The target was signal peptidase I from Paludifilum halophilum.

Target sequence: MFTLAYVLLFYFYDGYFLVGNSMEPTLHEEDFVLVQTETEAFERRDVVLFQPEDSEWIFSKRIIGLPGEIVEGRNHRVYINEKPLAEPYTQPSINDFGPVKVPKDHVFVLGDNRLESADSREFGPIPIRSIIGRADVIVYPLNHLKWL

Starting minibinder sequence: EEERYDKLEKLLVKAFLNGDSNLFFRAGDRDKVLEIVKRYRERAKKNPEDIEEIAYEMMKELEEVQ

Folding the sequences together gives this model.
């Protein structure tokens, strides 16, 4: 029972530490994060890790736009299909961008540190298959312990 | 076939050096990774015109730690 539970946890989760500030205040440099690696269903507002094709390097952003949606920044707000998106994880301070139609099998991603993030505003939506997992929980340091 | 995906990698590593992205690392020599990154961030700040070369060198040095 416990041995099977350890195998399933290890199979579904990997641990990562991060360097960089583009997901502040959600993630801080040196946070240690558990990442769920065995999901195919991603939702709006999920924090995901992705690798560009053939890259060894792992980056992270938040999913904002889903396949088929139109994403736009205006009046310091993000809009999805012309409706303002509630974004409790960040300060409402974003430049104008788009509109961008999110292709099939792609997502539009933003860093939570909106003024200090290179994301889909610059490089467009990313393929869902480039996503290697969802960041679920910060487990260290303990004063940052939280579900994402 | 074009190397479109190499362009995204380069963009994101350069953005990381400019404080506009993040990198995730599996468990390893955490202190060595942080030392390398700090050194290259400072070099990129002082020499922004060399950002592509600095990014390349940082990536190579990080590969040796992992």
């Amino acid at each position: 029972m416990f041995t099977l539970a350890y195998v399933l946890l290890f199979y579904f989760y990997d641990g990562y530490f991060l360097v960089g500030n583009s997901m502040e205040p959600t993630l801080h440099e040196e946070d240690f994060v558990l990442v769920q690696t065995e999901t195919e269903a991603f939702e709006r507002r999920d924090v995901v890790l992705f690798q560009p094709e053939d890259s060894e390097w792992i980056f992270s952003k938040r999913i904002i736009g889903l396949p088929g949606e139109i994403v736009e920044g205006r009046n310091h707000r993000v809009y999805i299909n012309e409706k303002p998106l509630a974004e409790p994880y960040t300060q409402p301070s974003i430049n104008d961008f788009g509109p961008v139609k999110v292709p099939k099998d792609h997502v539009f991603v933003l860093g939570d540190n909106r003024l200090e993030s290179a994301d889909s505003r610059e490089f467009g939506p990313i393929p869902i298959r480039s996503i290697i997992g969802r960041a679920d929980v910060i487990v260290y340091p303990l004063n940052h312990l939280k579900w994402l | 076939e074009e190397e479109r995906y190499d362009k995204l990698e380069k963009l994101l590593v350069k953005a990381f050096l400019n404080g506009d992205s993040n990198l995730f690392f599996r468990a390893g020599d955490r202190d060595k990774v942080l030392e390398i990154v700090k050194r290259y961030r400072e070099r990129a700040k002082k020499n922004p015109e060399d950002i592509e070369e600095i990014a390349y060198e940082m990536m190579k040095e990080l590969e040796e730690v992992q």

All structures and effects on binding were inferred from computational predictions rather than measured.

## Design 1: L23I, F24L, R30K

The first design combined L23I, F24L and R30K, and it appeared in the model to enhance binding. On the binder's strand, I23 kept the backbone hydrogen bond to target V19, while the smaller L24 stayed among target Y16, L18, L49 and I58, trading V33 for F59. In helix 2, K30 preserved the salt bridge to target E30. No single substitution could be credited, and all three entered the incumbent.

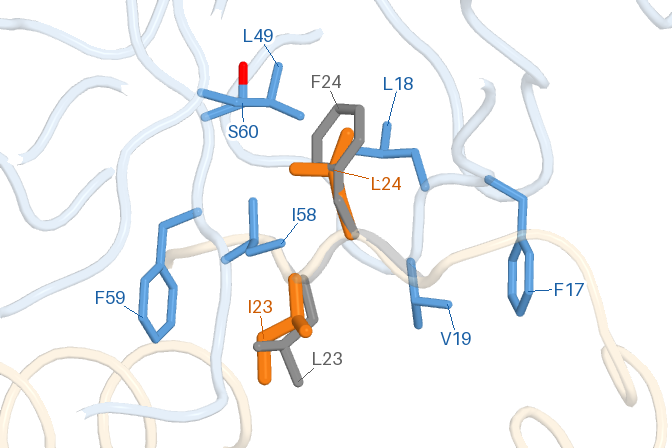
F24L and L23I near target L18, V19, I58 and F59, with old side chains gray, new ones orange and target residues blue. Only one of the repeated predictions is pictured each time, with dashes for its possible hydrogen bonds; the text goes by what most predictions agree on, which may be fewer bonds.

## Design 2: L12E, F16I

The predicted interaction between the target and the L12E/F16I variant suffered greatly. In helix 1, L12 had rested against target F50, F59 and F123. Glutamate lost F50 and formed a salt bridge with target K61, which probably could not offset placing a charge among aromatic rings. I16 still touched target V19.

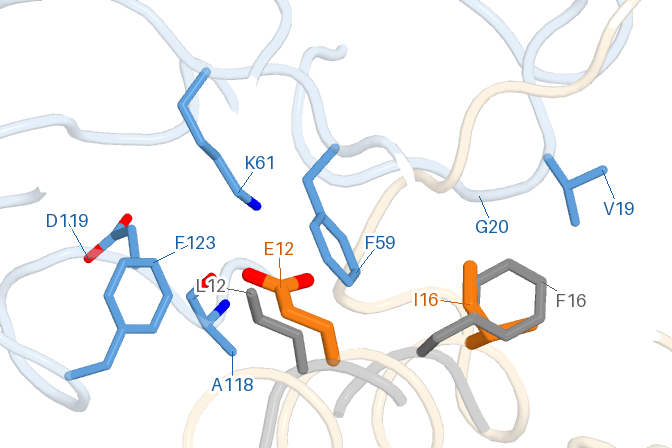
L12E and F16I with target V19, F59, K61 and F123.

## Design 3: K30Y, Q66D

The computed effect of K30Y with Q66D on binding was negative. Y30 reached target F32 but replaced the salt bridge to target E30 with a hydrogen bond, possibly a poor exchange. At the binder's C-terminus, D66 lost a marginal contact with target W57.

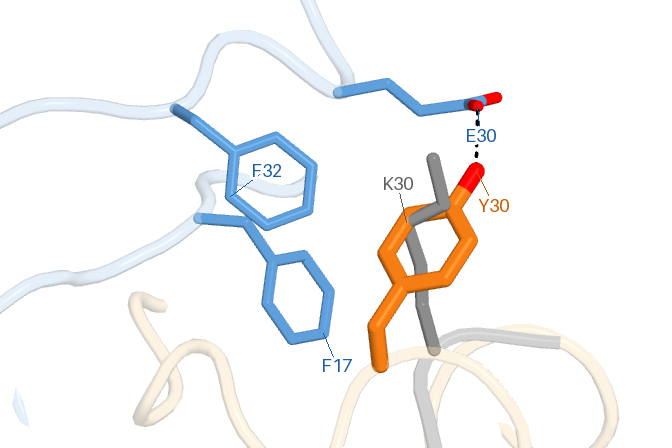
K30Y with target F17, E30 and F32.

## Design 4: R41H

Modeled alone, R41H appeared to impair binding. R41 in helix 2 had formed a salt bridge with target E29, whereas the shorter, mostly neutral histidine made no lasting contact. The charge pair therefore seemed to matter.

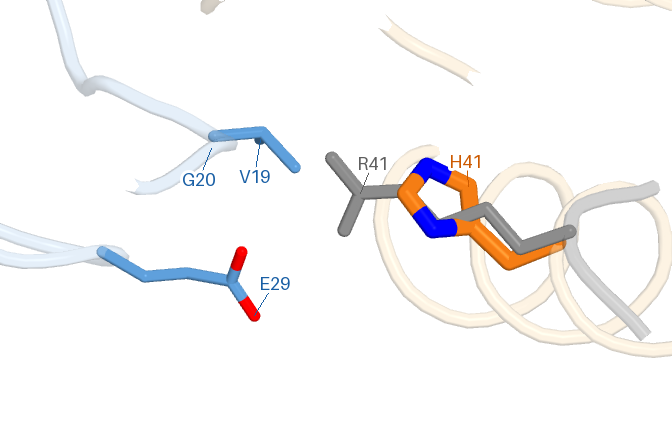
R41H with target V19, G20 and E29.

## Design 5: E9G, L11I, D20A

The predicted interaction with the E9G/L11I/D20A variant was essentially unaffected, and the incumbent was retained. In helix 1, G9 gave up target S55 and W57 but gained a backbone hydrogen bond to D54, and I11 kept target F123. In the loop, A20 preserved the backbone hydrogen bond to target A118, which needs no particular side chain.

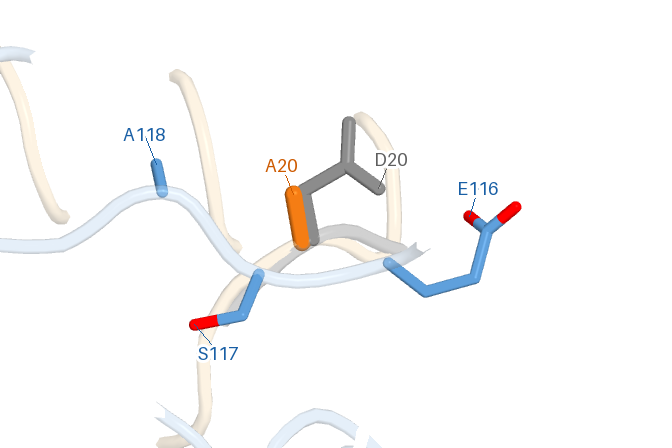
D20A with target E116, S117 and A118.

## Design 6: S21G, A27P

The effect of S21G with A27P on predicted binding was positive, and both were carried forward. These positions flank the binder's strand. S21 had only grazed the target, whereas G21 formed a backbone hydrogen bond with target N21, perhaps because glycine allows unusual backbone angles. P27 kept target F32, added G15 and may have stiffened its loop.

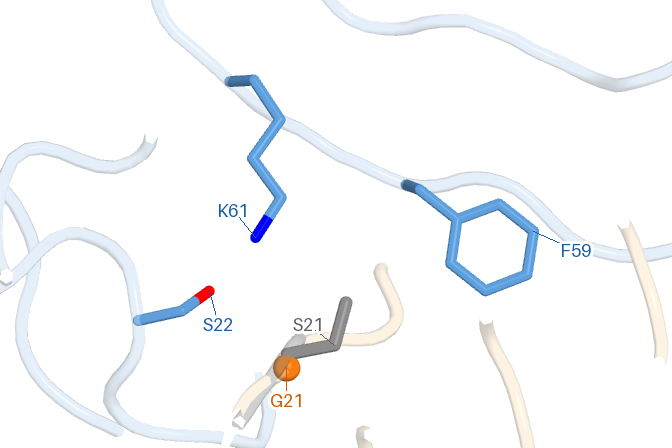
S21G with target S22, F59 and K61.

## Design 7: R26N, L34F, V37F

Together, R26N, L34F and V37F appeared to impair modeled binding severely. In the loop after the strand, N26 exchanged the salt bridge to target D14 for a hydrogen bond to the G15 backbone. The helix 2 phenylalanines added contacts with target F17 and W57, but binder K30 lost its salt bridge. Crowding and lost charge pairs were both plausible causes.

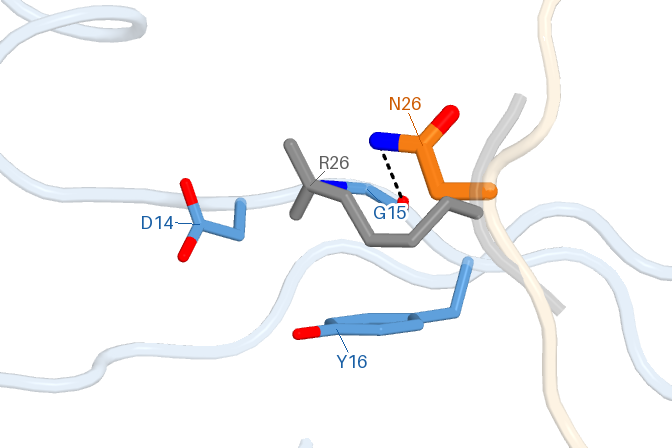
R26N with target D14, G15 and Y16.

## Design 8: K10I

The predicted interaction benefited from K10I, which joined the incumbent. Neither residue at this helix 1 position touched the target consistently, so the contacts did not explain the gain.

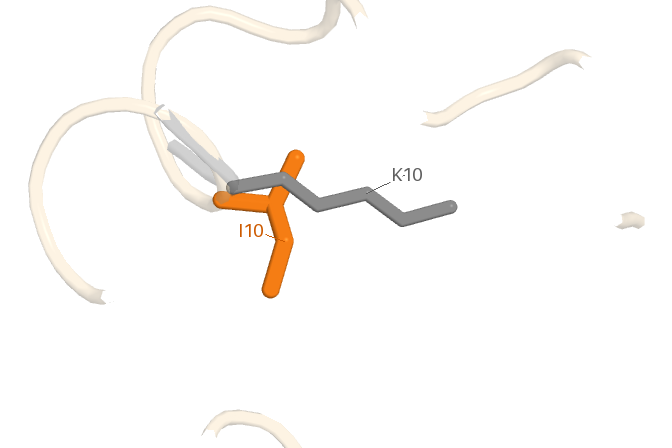
K10I, with no target residue close enough to be drawn.

## Design 9: E9L, K30W, R41H

The computed effect of E9L, K30W and R41H was strongly negative, and the variant could not be placed reliably on the target. The original side chains had supplied a hydrogen bond to target S55 and salt bridges to target E30 and E29, respectively. R41H had been unfavorable alone, but its share here was unknown.

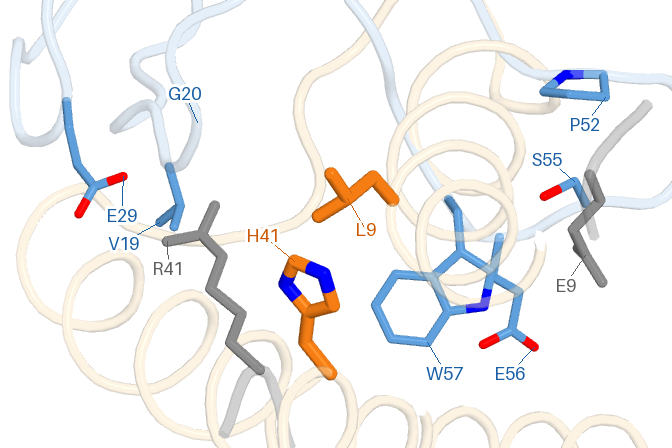
E9L and R41H, laid onto the incumbent's pose, with target E29, S55 and W57.

## Design 10: L62A

In the model, L62A appeared to impair binding sharply. L62 in helix 3 had lain against target W57. Alanine still touched that ring, but binder I23 and M58 now met it too, and binder V37 lost target V19. This suggested that leucine's bulk supported the surrounding packing.

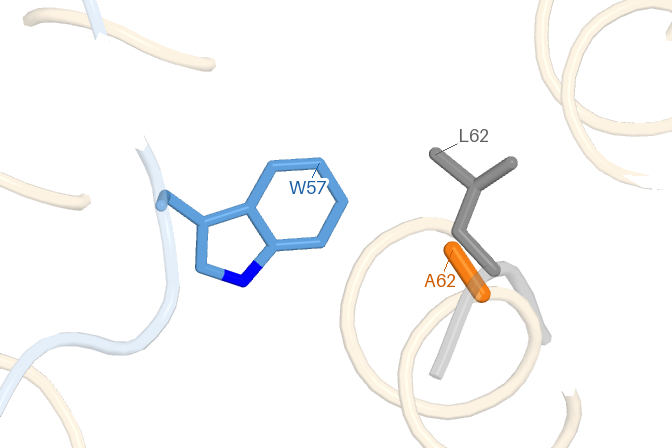
L62A with target W57.

## Design 11: M59L

The predicted interaction was about unchanged by M59L, which was not adopted. Both residues at this helix 3 position contacted target W57, consistent with one hydrophobic side chain standing in for another of similar size.

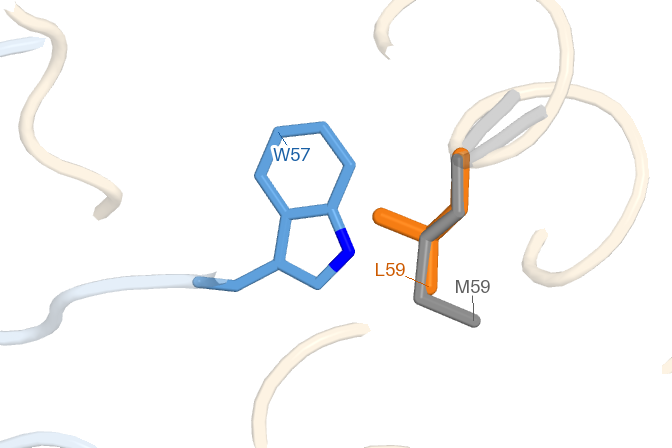
M59L with target W57.

## Design 12: E9K, G21L, V37M

The effect of E9K, G21L and V37M on computed binding was strongly negative, leaving no dependable binding geometry. The substitutions reversed a charge beside target S55, lengthened a side chain facing target V19 and replaced the glycine bonded to target N21. Leucine may have suited that loop poorly, although it was not tested alone.

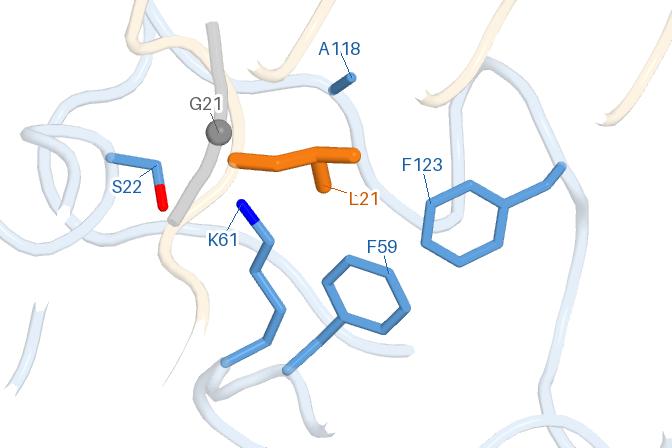
G21L with target S22, F59, K61, A118 and F123.

## Design 13: V13Q, L24D, L34M

This design combined V13Q, L24D and L34M and appeared to impair predicted binding greatly. In helix 1, Q13 lost target F59, while M34 widened its contacts from helix 2. D24 hydrogen-bonded to target S60 but lost L18 and F59, and a carboxylate in this largely hydrophobic site was probably costly.

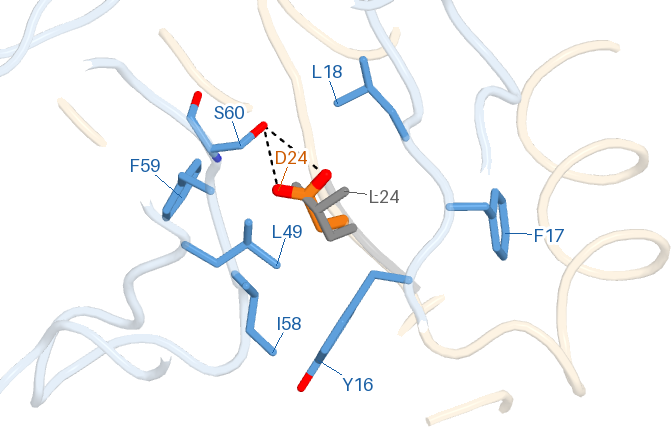
L24D with target Y16, L18, L49, I58, F59 and S60.

## Design 14: R41L, M59P

The modeled interaction with the R41L/M59P variant suffered heavily. L41 could not form the salt bridge to target E29, and the one between binder R26 and target D14 also disappeared. P59 still touched target W57, but proline lacks the amide hydrogen used in helical bonding and may have distorted helix 3.

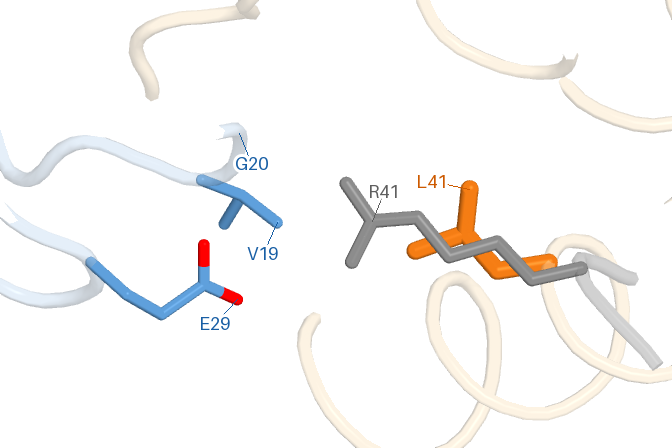
R41L with target V19, G20 and E29.

## Design 15: N22K, E63R, Q66R

The predicted effect of N22K, E63R and Q66R was strongly negative, and the binder's placement became uncertain. At the start of the strand, N22 had hydrogen-bonded to target S22 and the S60 backbone, an arrangement the longer lysine was unlikely to reproduce. E63R removed a like-charge pairing with target E56, and Q66R added a charge near target W57, but any benefit was hidden.

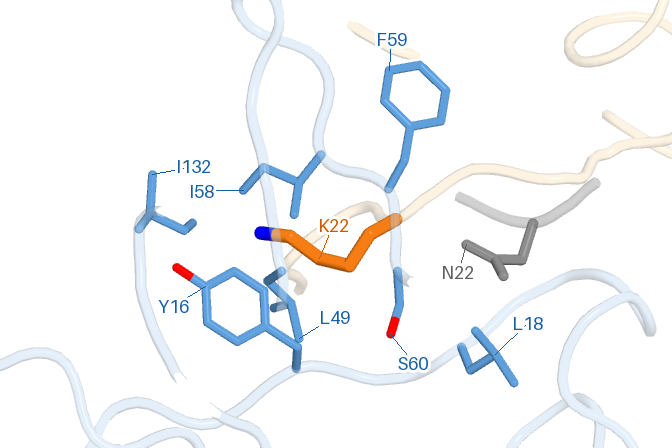
N22K, laid onto the incumbent's pose, with target Y16, L18, L49 and S60.

## Design 16: A15L, F16Y, L62I

Modeled together, A15L, F16Y and L62I appeared to impair binding markedly. In helix 1, L15 gained contact with target A118 and F123, and Y16 kept target V19 and G20. I62 retained target W57. Elsewhere, binder K30 lost its salt bridge and binder L34 lost target V19, suggesting that the altered shapes shifted the interface.

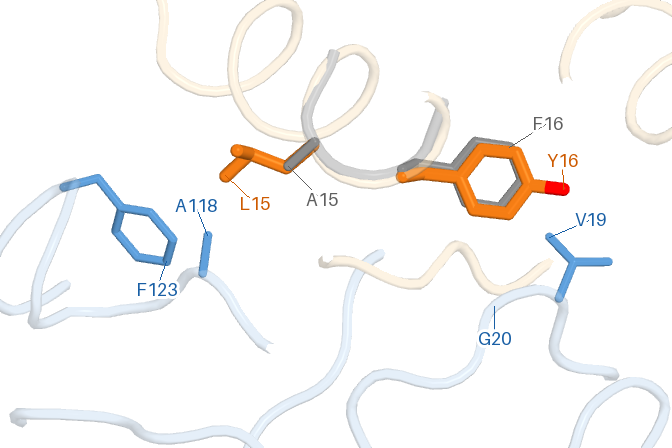
F16Y and A15L with target V19, G20, A118 and F123.

## Design 17: L24Y, R26H, L34Y

The predicted interaction with the L24Y/R26H/L34Y variant suffered. Y24 hydrogen-bonded to target S60 and, like the original phenylalanine, touched target V33 instead of F59. Y34 added a hydrogen bond to the target E30 backbone. These gains may not have compensated for H26 losing the salt bridge to target D14.

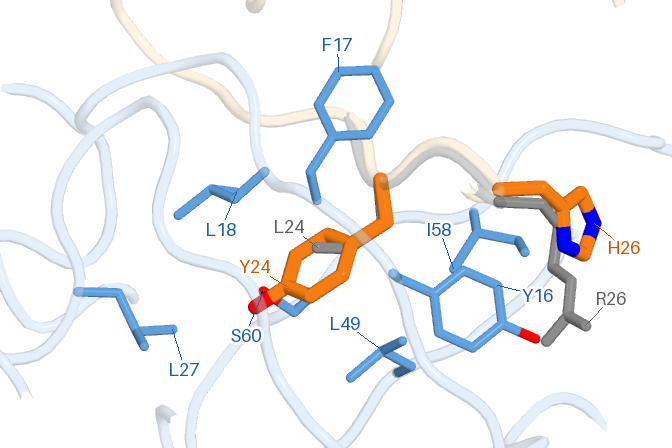
L24Y and R26H with target Y16, L18, L49, I58 and S60.

## The final incumbent

Design 8 was the best overall, carrying K10I, S21G, L23I, F24L, A27P and R30K. It was predicted to bind far better than the starting design, with a confidently modeled interface.

Final sequence: EEERYDKLEILLVKAFLNGDGNILFRPGDKDKVLEIVKRYRERAKKNPEDIEEIAYEMMKELEEVQ

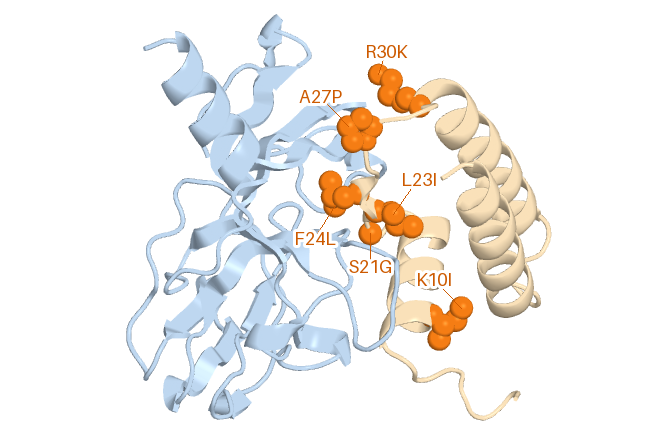
The final complex, with the target pale blue, the binder pale orange and side chains that differ from the start as orange spheres.

## What the predictions favored

The predictions favored a binder strand at positions 22 to 25, with backbone hydrogen bonds to target F17, V19 and I58. The best design had a small hydrogen-bonding side chain at 22, aliphatic ones at 23 and 24, and an aromatic one at 25, flanked by G21 and P27, although none was tested alone.

Hydrophobic side chains carried much of the remaining interface: binder L8, L12 and V13 against the target's F50, F59 and F123 region, binder F16, L34 and V37 against target V19, and binder M59 and L62 against target W57. Position 59 tolerated leucine, whereas 62 appeared to need more bulk than alanine. Long, positively charged residues at binder positions 26, 30 and 41 paired with target D14, E30 and E29, with the clearest evidence at 41.

The predictions disfavored designs that removed these charge pairs, put acids at 12 or 24, replaced G21 or N22 with long side chains, or placed proline within helix 3. Most of these substitutions came in combinations, so their individual costs remained uncertain.